Side-chain recognition of virulence-associated protein D by an antibody Fv

The target is virulence-associated protein D from Neisseriaceae, or possibly one domain of it.

Target sequence: MYGITFELDKSDLQMFYSQGASEAYAEIAQILQPFGFTGVGNTYLCKQGNLANMMAAVEALKKQSWFSSSVRNMETFRVAEWVDLTDFVRA

The site combines a helix and the loop after it with a second helical patch farther along the chain. The binder is an antibody Fv.

Starting design: VH: EVQLVESGGGLVQPGGSLRLSCAASGFTFSSYDMHWVRQAPGKGLEWVAGINIKVGATYYADSVKGRFTISADTSKNTAYLQMNSLRAEDTAVYYCARGEKKNAPLFAYWGQGTLVTVSS VL: DIQMTQSPSSLSASVGDRVTITCRASQDINNRLAWYQQKPGKAPKLLISWKNKLESGVPSRFSGSGSGTDFTLTISSLQPEDFATYYCQQISSKVITFGQGTKVEIK

Backbone model:
């Protein structure tokens, strides 16, 4: 399981993207969705993806000039363990 | 059709003020950035100011910062450039230009320009 | 600010000539470069974005190339309507800058 996290510079985003930040994050979600990435805000996970799939998703974001111009940092990570604790905490 | 029409240029004395207007039509005005680019007689292009209309953020070249103010009125589909403390070196044709949605600093659409002359 | 230096400042050419204009940035702009054409008394026209992407309606005789700090606009076979001044533009920084222009004249 691979994850992607990033930060956008607000000032750069306003300069390079003609719409608001909410539209930018919605577009990022749309770009990542075909690669199986889902997430909240600036962090996305793909449960059934490999390294090649994660790099393809990153390349799709890199192709967006407004994203490349606005990103402050971007990292990937592997999730060693993922456990659903919902039923445990409900008990 | 996208159209941009500048107005408000003219002759003004040094230290004076002038307001330029850019009337826009043929597109959803609030979805694009608007910019002013000037060209002194016989000289090259110089970017002056830009506005992200959706969020209201403004940007200025150092040569005009503190003297010029870019603004927009979405009810009139019009961008403005308020020019204060004008100097002889501000003499130029002033163009308004529309940025792109996803490449905001690229100018595919320009107005015809309006001449501002700053002279005694 | 990123300074853009065009060369040559002017050139004379005949219809059918291959014309090459260069633009150098004071620092790496990562292909964030556009080219504009301007005819006397007219507003600039966007020709090429992202170093080499031809804008809609622009003839295929126009092309762009380069990387890093050095960029080139090429007109493969100059036509009568191509006599104009050409400007490069960087969009890598928050302060937008243009080259000083290259005037292409009839020989």
């Amino acid at each position: 399981m691979y994850g992607i996290t990033f930060e956008l510079d607000k000032s750069d985003l306003q300069m390079f993207y003609s719409q608001g930040a909410s539209e930018a994050y919605a577009e990022i979600a749309q770009i990542l969705q075909p690669f199986g990435f889902t997430g909240v805000g600036n962090t996305y996970l793909c449960k059934q993806g490999n390294l090649a799939n994660m790099m393809a998703a990153v390349e799709a974001l890199k192709k967006q000039s407004w994203f490349s111009s606005s990103v402050r940092n971007m990292e990937t990570f592997r999730v060693a363990e993922w456990v659903d604790l919902t039923d445990f905490v409900r008990a | 059709e996208v159209q941009l029409v500048e107005s408000g240029g003219g002759l003004v004395q040094p230290g004076g003020s002038l307001r330029l207007s850019c009337a826009a039509s043929g597109f959803t005005f609030s979805s694009y950035d608007m910019h002013w680019v000037r060209q002194a007689p016989g000289k090259g292009l110089e970017w002056v100011a830009g506005i992200n209309i959706k969020v209201g953020a403004t940007y200025y070249a150092d040569s005009v910062k503190g003297r010029f103010t870019i603004s927009a009125d979405t009810s009139k589909n019009t961008a403005y450039l308020q020019m204060n403390s004008l100097r002889a070196e501000d003499t130029a044709v002033y163009y308004c230009a529309r940025g792109e949605k996803k490449n905001a600093p690229l100018f595919a659409y320009w107005g015809q320009g309006t001449l501002v002359t700053v002279s005694s | 600010d990123i300074q853009m230096t065009q060369s040559p400042s002017s050139l004379s050419a005949s219809v059918g000539d291959r014309v090459t204009i260069t633009c150098r940035a004071s620092q790496d702009i990562n292909n964030r470069l556009a080219w504009y054409q301007q005819k006397p008394g007219k507003a600039p026209k966007l020709l090429i974005s992202w170093k080499n992407k031809l804008e809609s309606g622009v003839p295929s005789r126009f092309s762009g190339s380069g990387s890093g700090t050095d960029f080139t606009l090429t007109i493969s076979s100059l036509q009568p309507e191509d006599f104009a001044t050409y400007y490069c533009q960087q969009i890598s920084s928050k302060v937008i800058t243009f080259g000083q222009g290259t005037k292409v004249e009839i020989k």

Numbering is sequential along each chain. Binder residues are labelled VH or VL, and unlabelled residues are the target's. All structures and changes in binding here come from computation, not measurement. Each mutant is made from, and compared with, the best design so far, called the template.

1. VH D33->H is expected to enhance affinity. In CDR-H1, the aspartate touches and hydrogen-bonds to S18 alone. Histidine instead bonds to the backbone of Q14, M15 and Y17 and packs against M15 and S18. Its ring can both donate and accept hydrogen bonds, which probably suits this exposed main chain better than a carboxylate does. The mutant becomes the template.

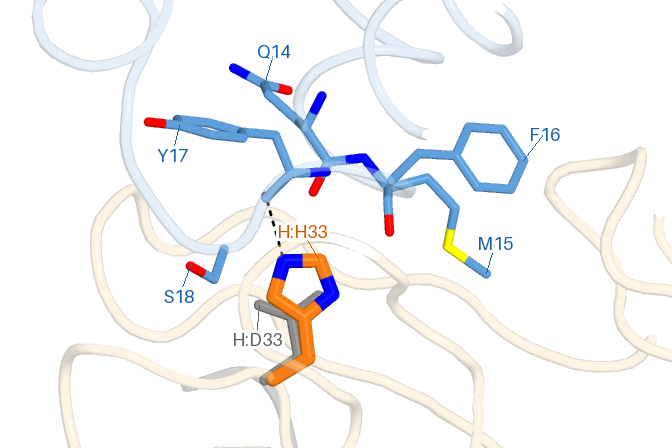
VH D33->H beside Q14, M15, Y17 and S18, with the old side chain gray, the new one orange and the target's residues blue. The close-ups each come from a single predicted structure, whose polar contacts are dashed; the discussion ignores those that don't recur across predictions.

2. With VH Y59->F + VL R32->K, the modelled interface improves. In CDR-H2, phenylalanine keeps the packing on Q14 and M15 but gives up tyrosine's hydrogen bonds to the S11 and M15 backbone. In CDR-L1, arginine lies against S68 and bonds to S69, whereas lysine does the reverse. The hydroxyl seems dispensable, though neither substitution can be credited alone. Both are carried forward.

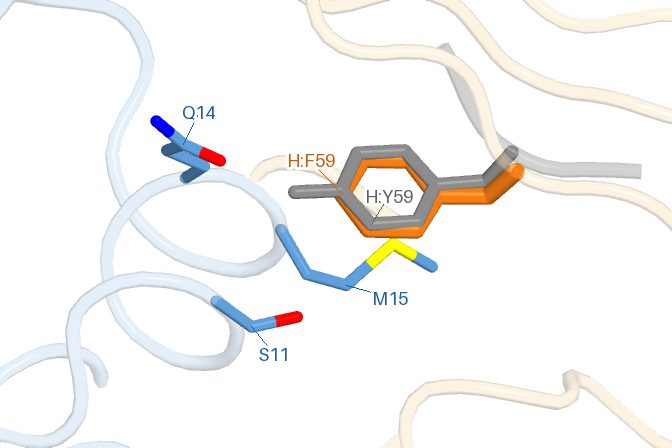
VH Y59->F with S11, Q14 and M15.

3. VH K101->R leaves predicted binding essentially unchanged. This CDR-H3 residue hydrogen-bonds to S18 through its main chain, which either amino acid can do. Arginine adds some packing on S18, to no evident benefit, and the template keeps lysine.

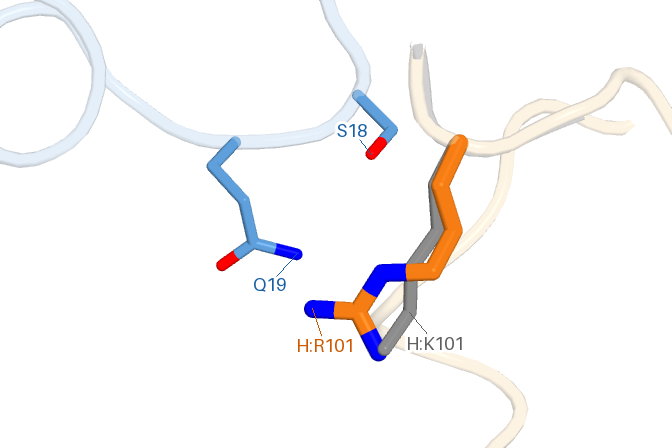
VH K101->R with S18 and Q19.

4. The mutant VH K54->W + VL S92->E is expected to be a stronger binder. The CDR-H2 lysine rests on Q19 and forms a salt bridge with E23. Tryptophan covers both residues and hydrogen-bonds to E23, while VH N52 gains a bond to the Q19 backbone. VL 92, in CDR-L3, only grazes F16 before and after. A broad ring with a donor may be worth more than an exposed ion pair, although the tryptophan is not tested alone. Both substitutions enter the template.

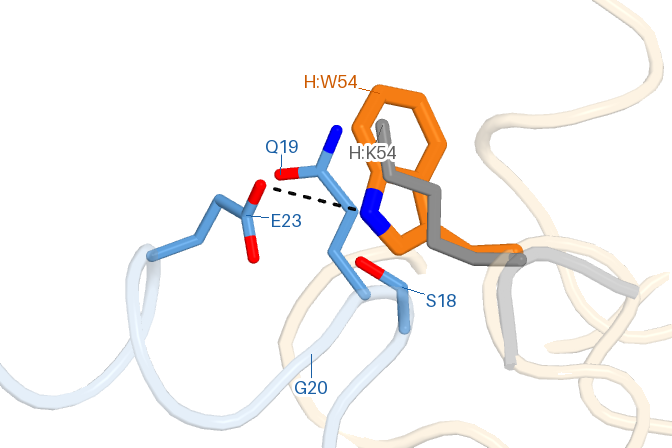
VH K54->W with Q19, G20 and E23.

5. VH P105->A scores above the template. In CDR-H3, proline touches M15 and F16, and alanine only F16. The neighbours adjust: VH N103 now packs on F16, and VH K102 gains a main-chain hydrogen bond with W66 while losing its salt bridge to E27. A smaller, less constrained residue plausibly lets the loop settle against the target. Alanine is retained.

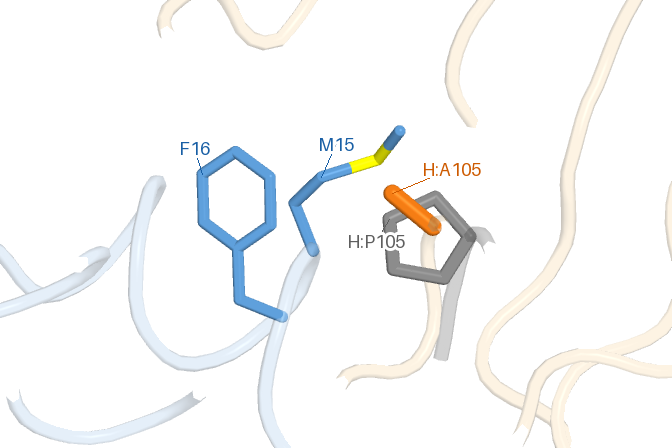
VH P105->A with M15 and F16.

6. Predicted binding is much weaker for VH V55->Y. The CDR-H2 valine packs on Q14; tyrosine also reaches G20 and bonds to the A21 backbone. However, the hydrogen bonds from VH N52 to Q19 and from VH W54 to E23 disappear. The large ring apparently makes its new contacts at its neighbours' expense, so valine stays.

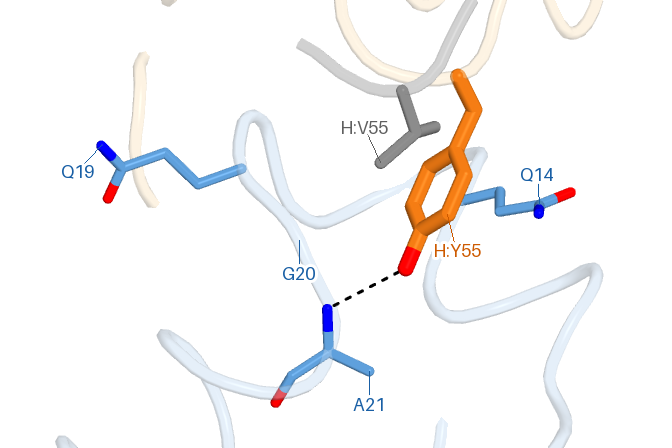
VH V55->Y with Q14, G20 and A21.

7. VH S31->T makes no appreciable difference to the score. The CDR-H1 serine just brushes S18 and Q19. Threonine, with its extra methyl, packs on Q19, while VL K94 loses contact with F16. This edge position seems to matter little, and the template is unchanged.

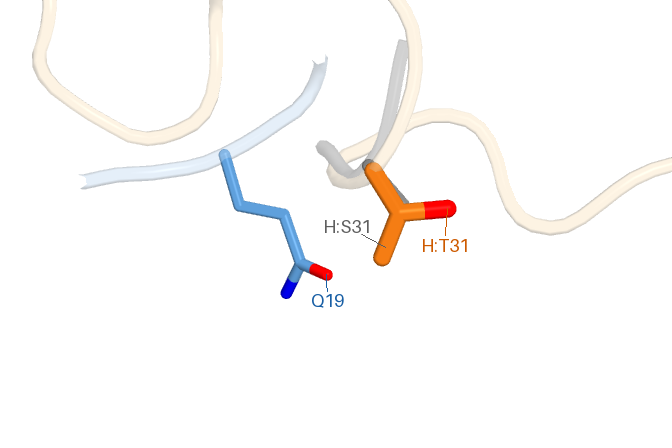
VH S31->T with Q19.

8. With VH S31->D + VH A104->L, the modelled interface deteriorates sharply. VH 31 remains peripheral. In CDR-H3, alanine both packs on F16 and shares a main-chain hydrogen bond with it, but leucine loses both and lies on Y17 and S18. VH K102 also loses its bond to W66, and VH N103 its packing on F16. Crowding by leucine is the likelier cause, though the new charge may contribute. Neither is kept.

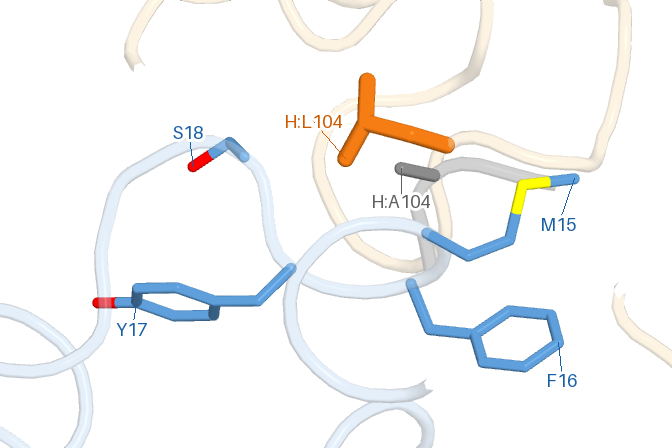
VH A104->L with F16, Y17 and S18.

9. VH S31->A + VH N103->W is expected to reduce affinity. VH 31 again makes only glancing contact. The CDR-H3 asparagine packs on F16 and S65 and hydrogen-bonds to S69 and to both the side chain and backbone of S65. Tryptophan preserves the packing and the S69 bond but neither bond to S65. A compact amide probably fits these serines better, though the pairing leaves that unproven. The template stands.

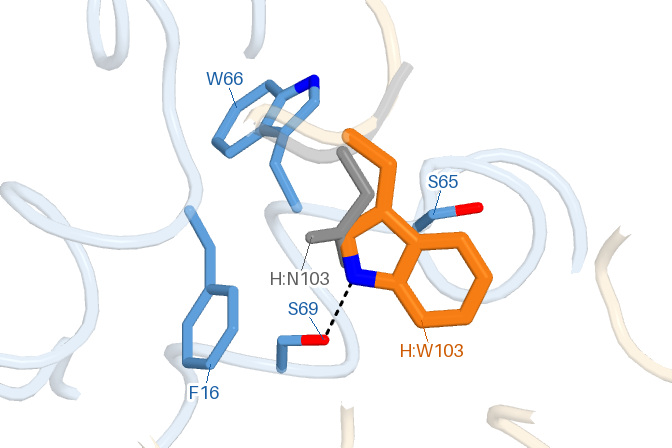
VH N103->W with F16, S65 and S69.

10. The mutant VH N52->M + VH N103->V scores far below the template. It yields no reliable binding pose, so its contacts cannot be described. In the template, the CDR-H2 asparagine bonds to the backbone of Q14, Y17 and Q19, and VH N103 holds the two serines. Nonpolar side chains can replace neither network, a likely explanation, although the loss cannot be apportioned. Both asparagines remain.

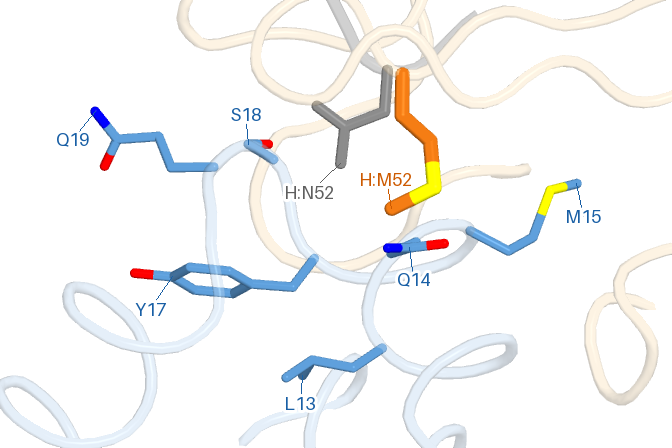
VH N52->M, laid onto the template's pose, with Q14, Y17 and Q19.

11. VH A105->K is expected to give a far weaker binder. Lysine touches M15 as well as F16, as proline did. Meanwhile VH H33 loses its bond to the M15 backbone, and VH N103 loses its F16 packing and its bond to the S65 backbone. Both larger residues score below alanine, suggesting limited room, and a charge between these hydrophobic side chains may add to the cost. Alanine stays.

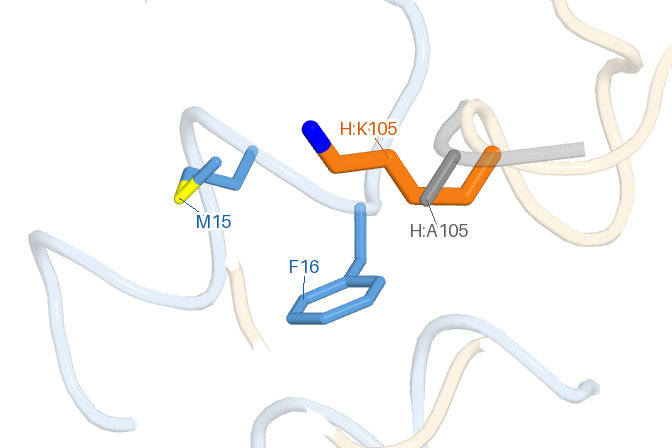
VH A105->K with M15 and F16.

12. For VL E92->Q, predicted binding is about the same. Both side chains merely skim F16, and the loss of packing between VL K94 and F16 has no clear effect. The negative charge thus appears unimportant, which hints that tryptophan drives the gain in mutant 4. The template retains glutamate.

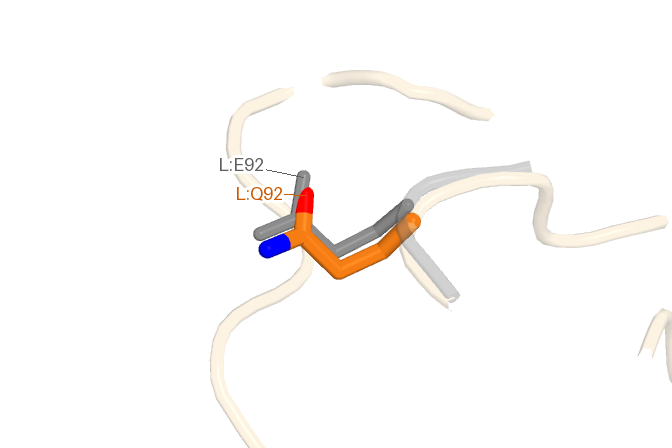
VL E92->Q, with no target residue close enough to be drawn.

13. VH F59->L + VL K32->H is expected to be a weaker binder. Leucine leaves Q14 and scarcely reaches M15, both of which phenylalanine covers, and VH V55 also loses Q14. Histidine replaces lysine's bond to the S68 backbone with one to its side chain, and packs on S68 and S69. The missing aromatic surface at VH 59 is the more plausible cause, but is not isolated. Neither substitution is adopted.

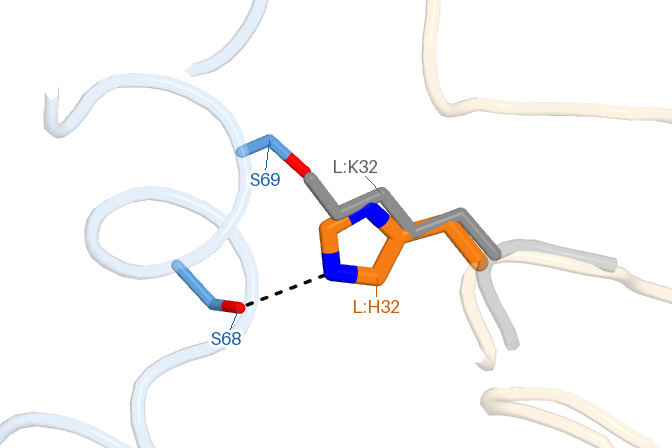
VL K32->H with S68 and S69.

14. VH W54->G + VH N103->L is expected to reduce affinity greatly. Glycine gives up all of tryptophan's contacts with Q19 and E23. Leucine still packs on F16 and S65 but cannot supply the amide's hydrogen bonds. Either loss could be responsible, and new contacts from VH S31 and VH K101 to Q19 evidently fail to compensate. The template is kept.

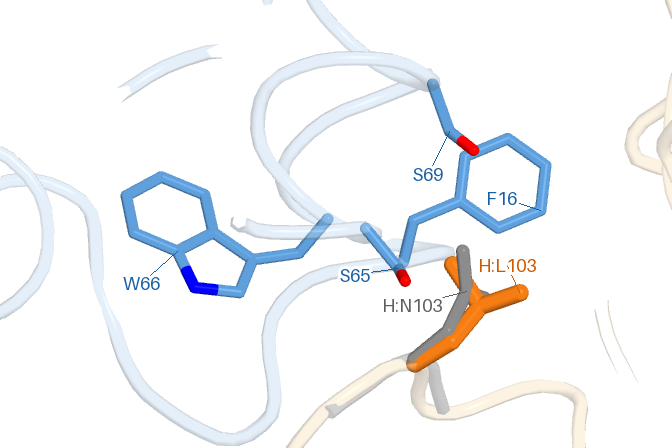
VH N103->L with F16, S65 and S69.

15. With VH N52->K, the modelled interface deteriorates. Lysine keeps the bonds to the Y17 and Q19 backbone, bonds to the side chain of Q14 instead of its backbone, and packs on Q14 and Q19. Yet VH H33 loses its M15 packing and Y17 bond, and VH W54 its bond to E23. The longer, charged residue seems to unsettle an arrangement that the short amide supports. Asparagine is retained.

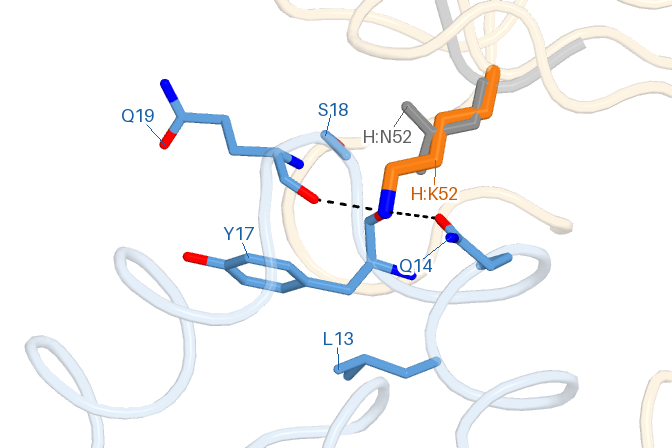
VH N52->K with Q14, Y17 and Q19.

The best design is mutant 5, which combines VH D33->H + VH K54->W + VH Y59->F + VH P105->A + VL R32->K + VL S92->E. Its interface is modelled with confidence, and its predicted binding is far stronger than the starting design's.

Final design: VH: EVQLVESGGGLVQPGGSLRLSCAASGFTFSSYHMHWVRQAPGKGLEWVAGINIWVGATFYADSVKGRFTISADTSKNTAYLQMNSLRAEDTAVYYCARGEKKNAALFAYWGQGTLVTVSS VL: DIQMTQSPSSLSASVGDRVTITCRASQDINNKLAWYQQKPGKAPKLLISWKNKLESGVPSRFSGSGSGTDFTLTISSLQPEDFATYYCQQIESKVITFGQGTKVEIK

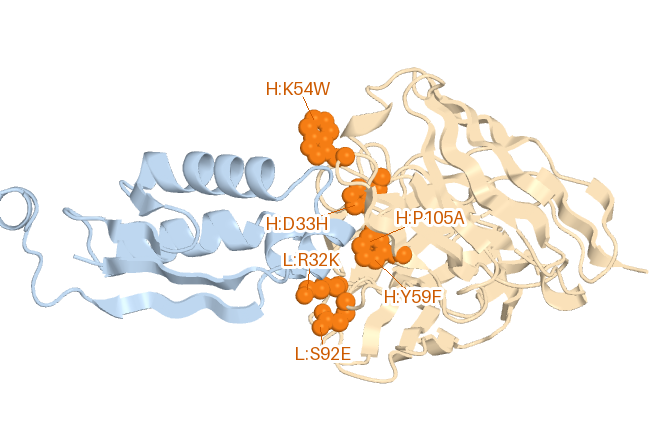
The whole final complex, with the target pale blue, the binder pale orange and the side chains that differ from the start as orange spheres.

The predictions favor a binder that hydrogen-bonds to the exposed backbone from Q14 to Q19, using histidine at VH 33 and asparagine at VH 52. Around F16 they favor small residues at VH 104 and VH 105, with an amide at VH 103 to engage S65 and S69. Aromatic rings appear to suit VH 54, over Q19 and E23, and VH 59, over Q14 and M15. The preferences at VH 54, 59, 103 and 104 rest on paired substitutions and are less certain. VL K32 bonds to S68, and the untested VL K94 pairs with D12, while VH 31, VH 101 and VL 92 tolerate conservative changes. The predictions disfavor bulk at VH 55, 104 and 105, replacement of either asparagine, and added contacts that cost neighbouring residues their hydrogen bonds.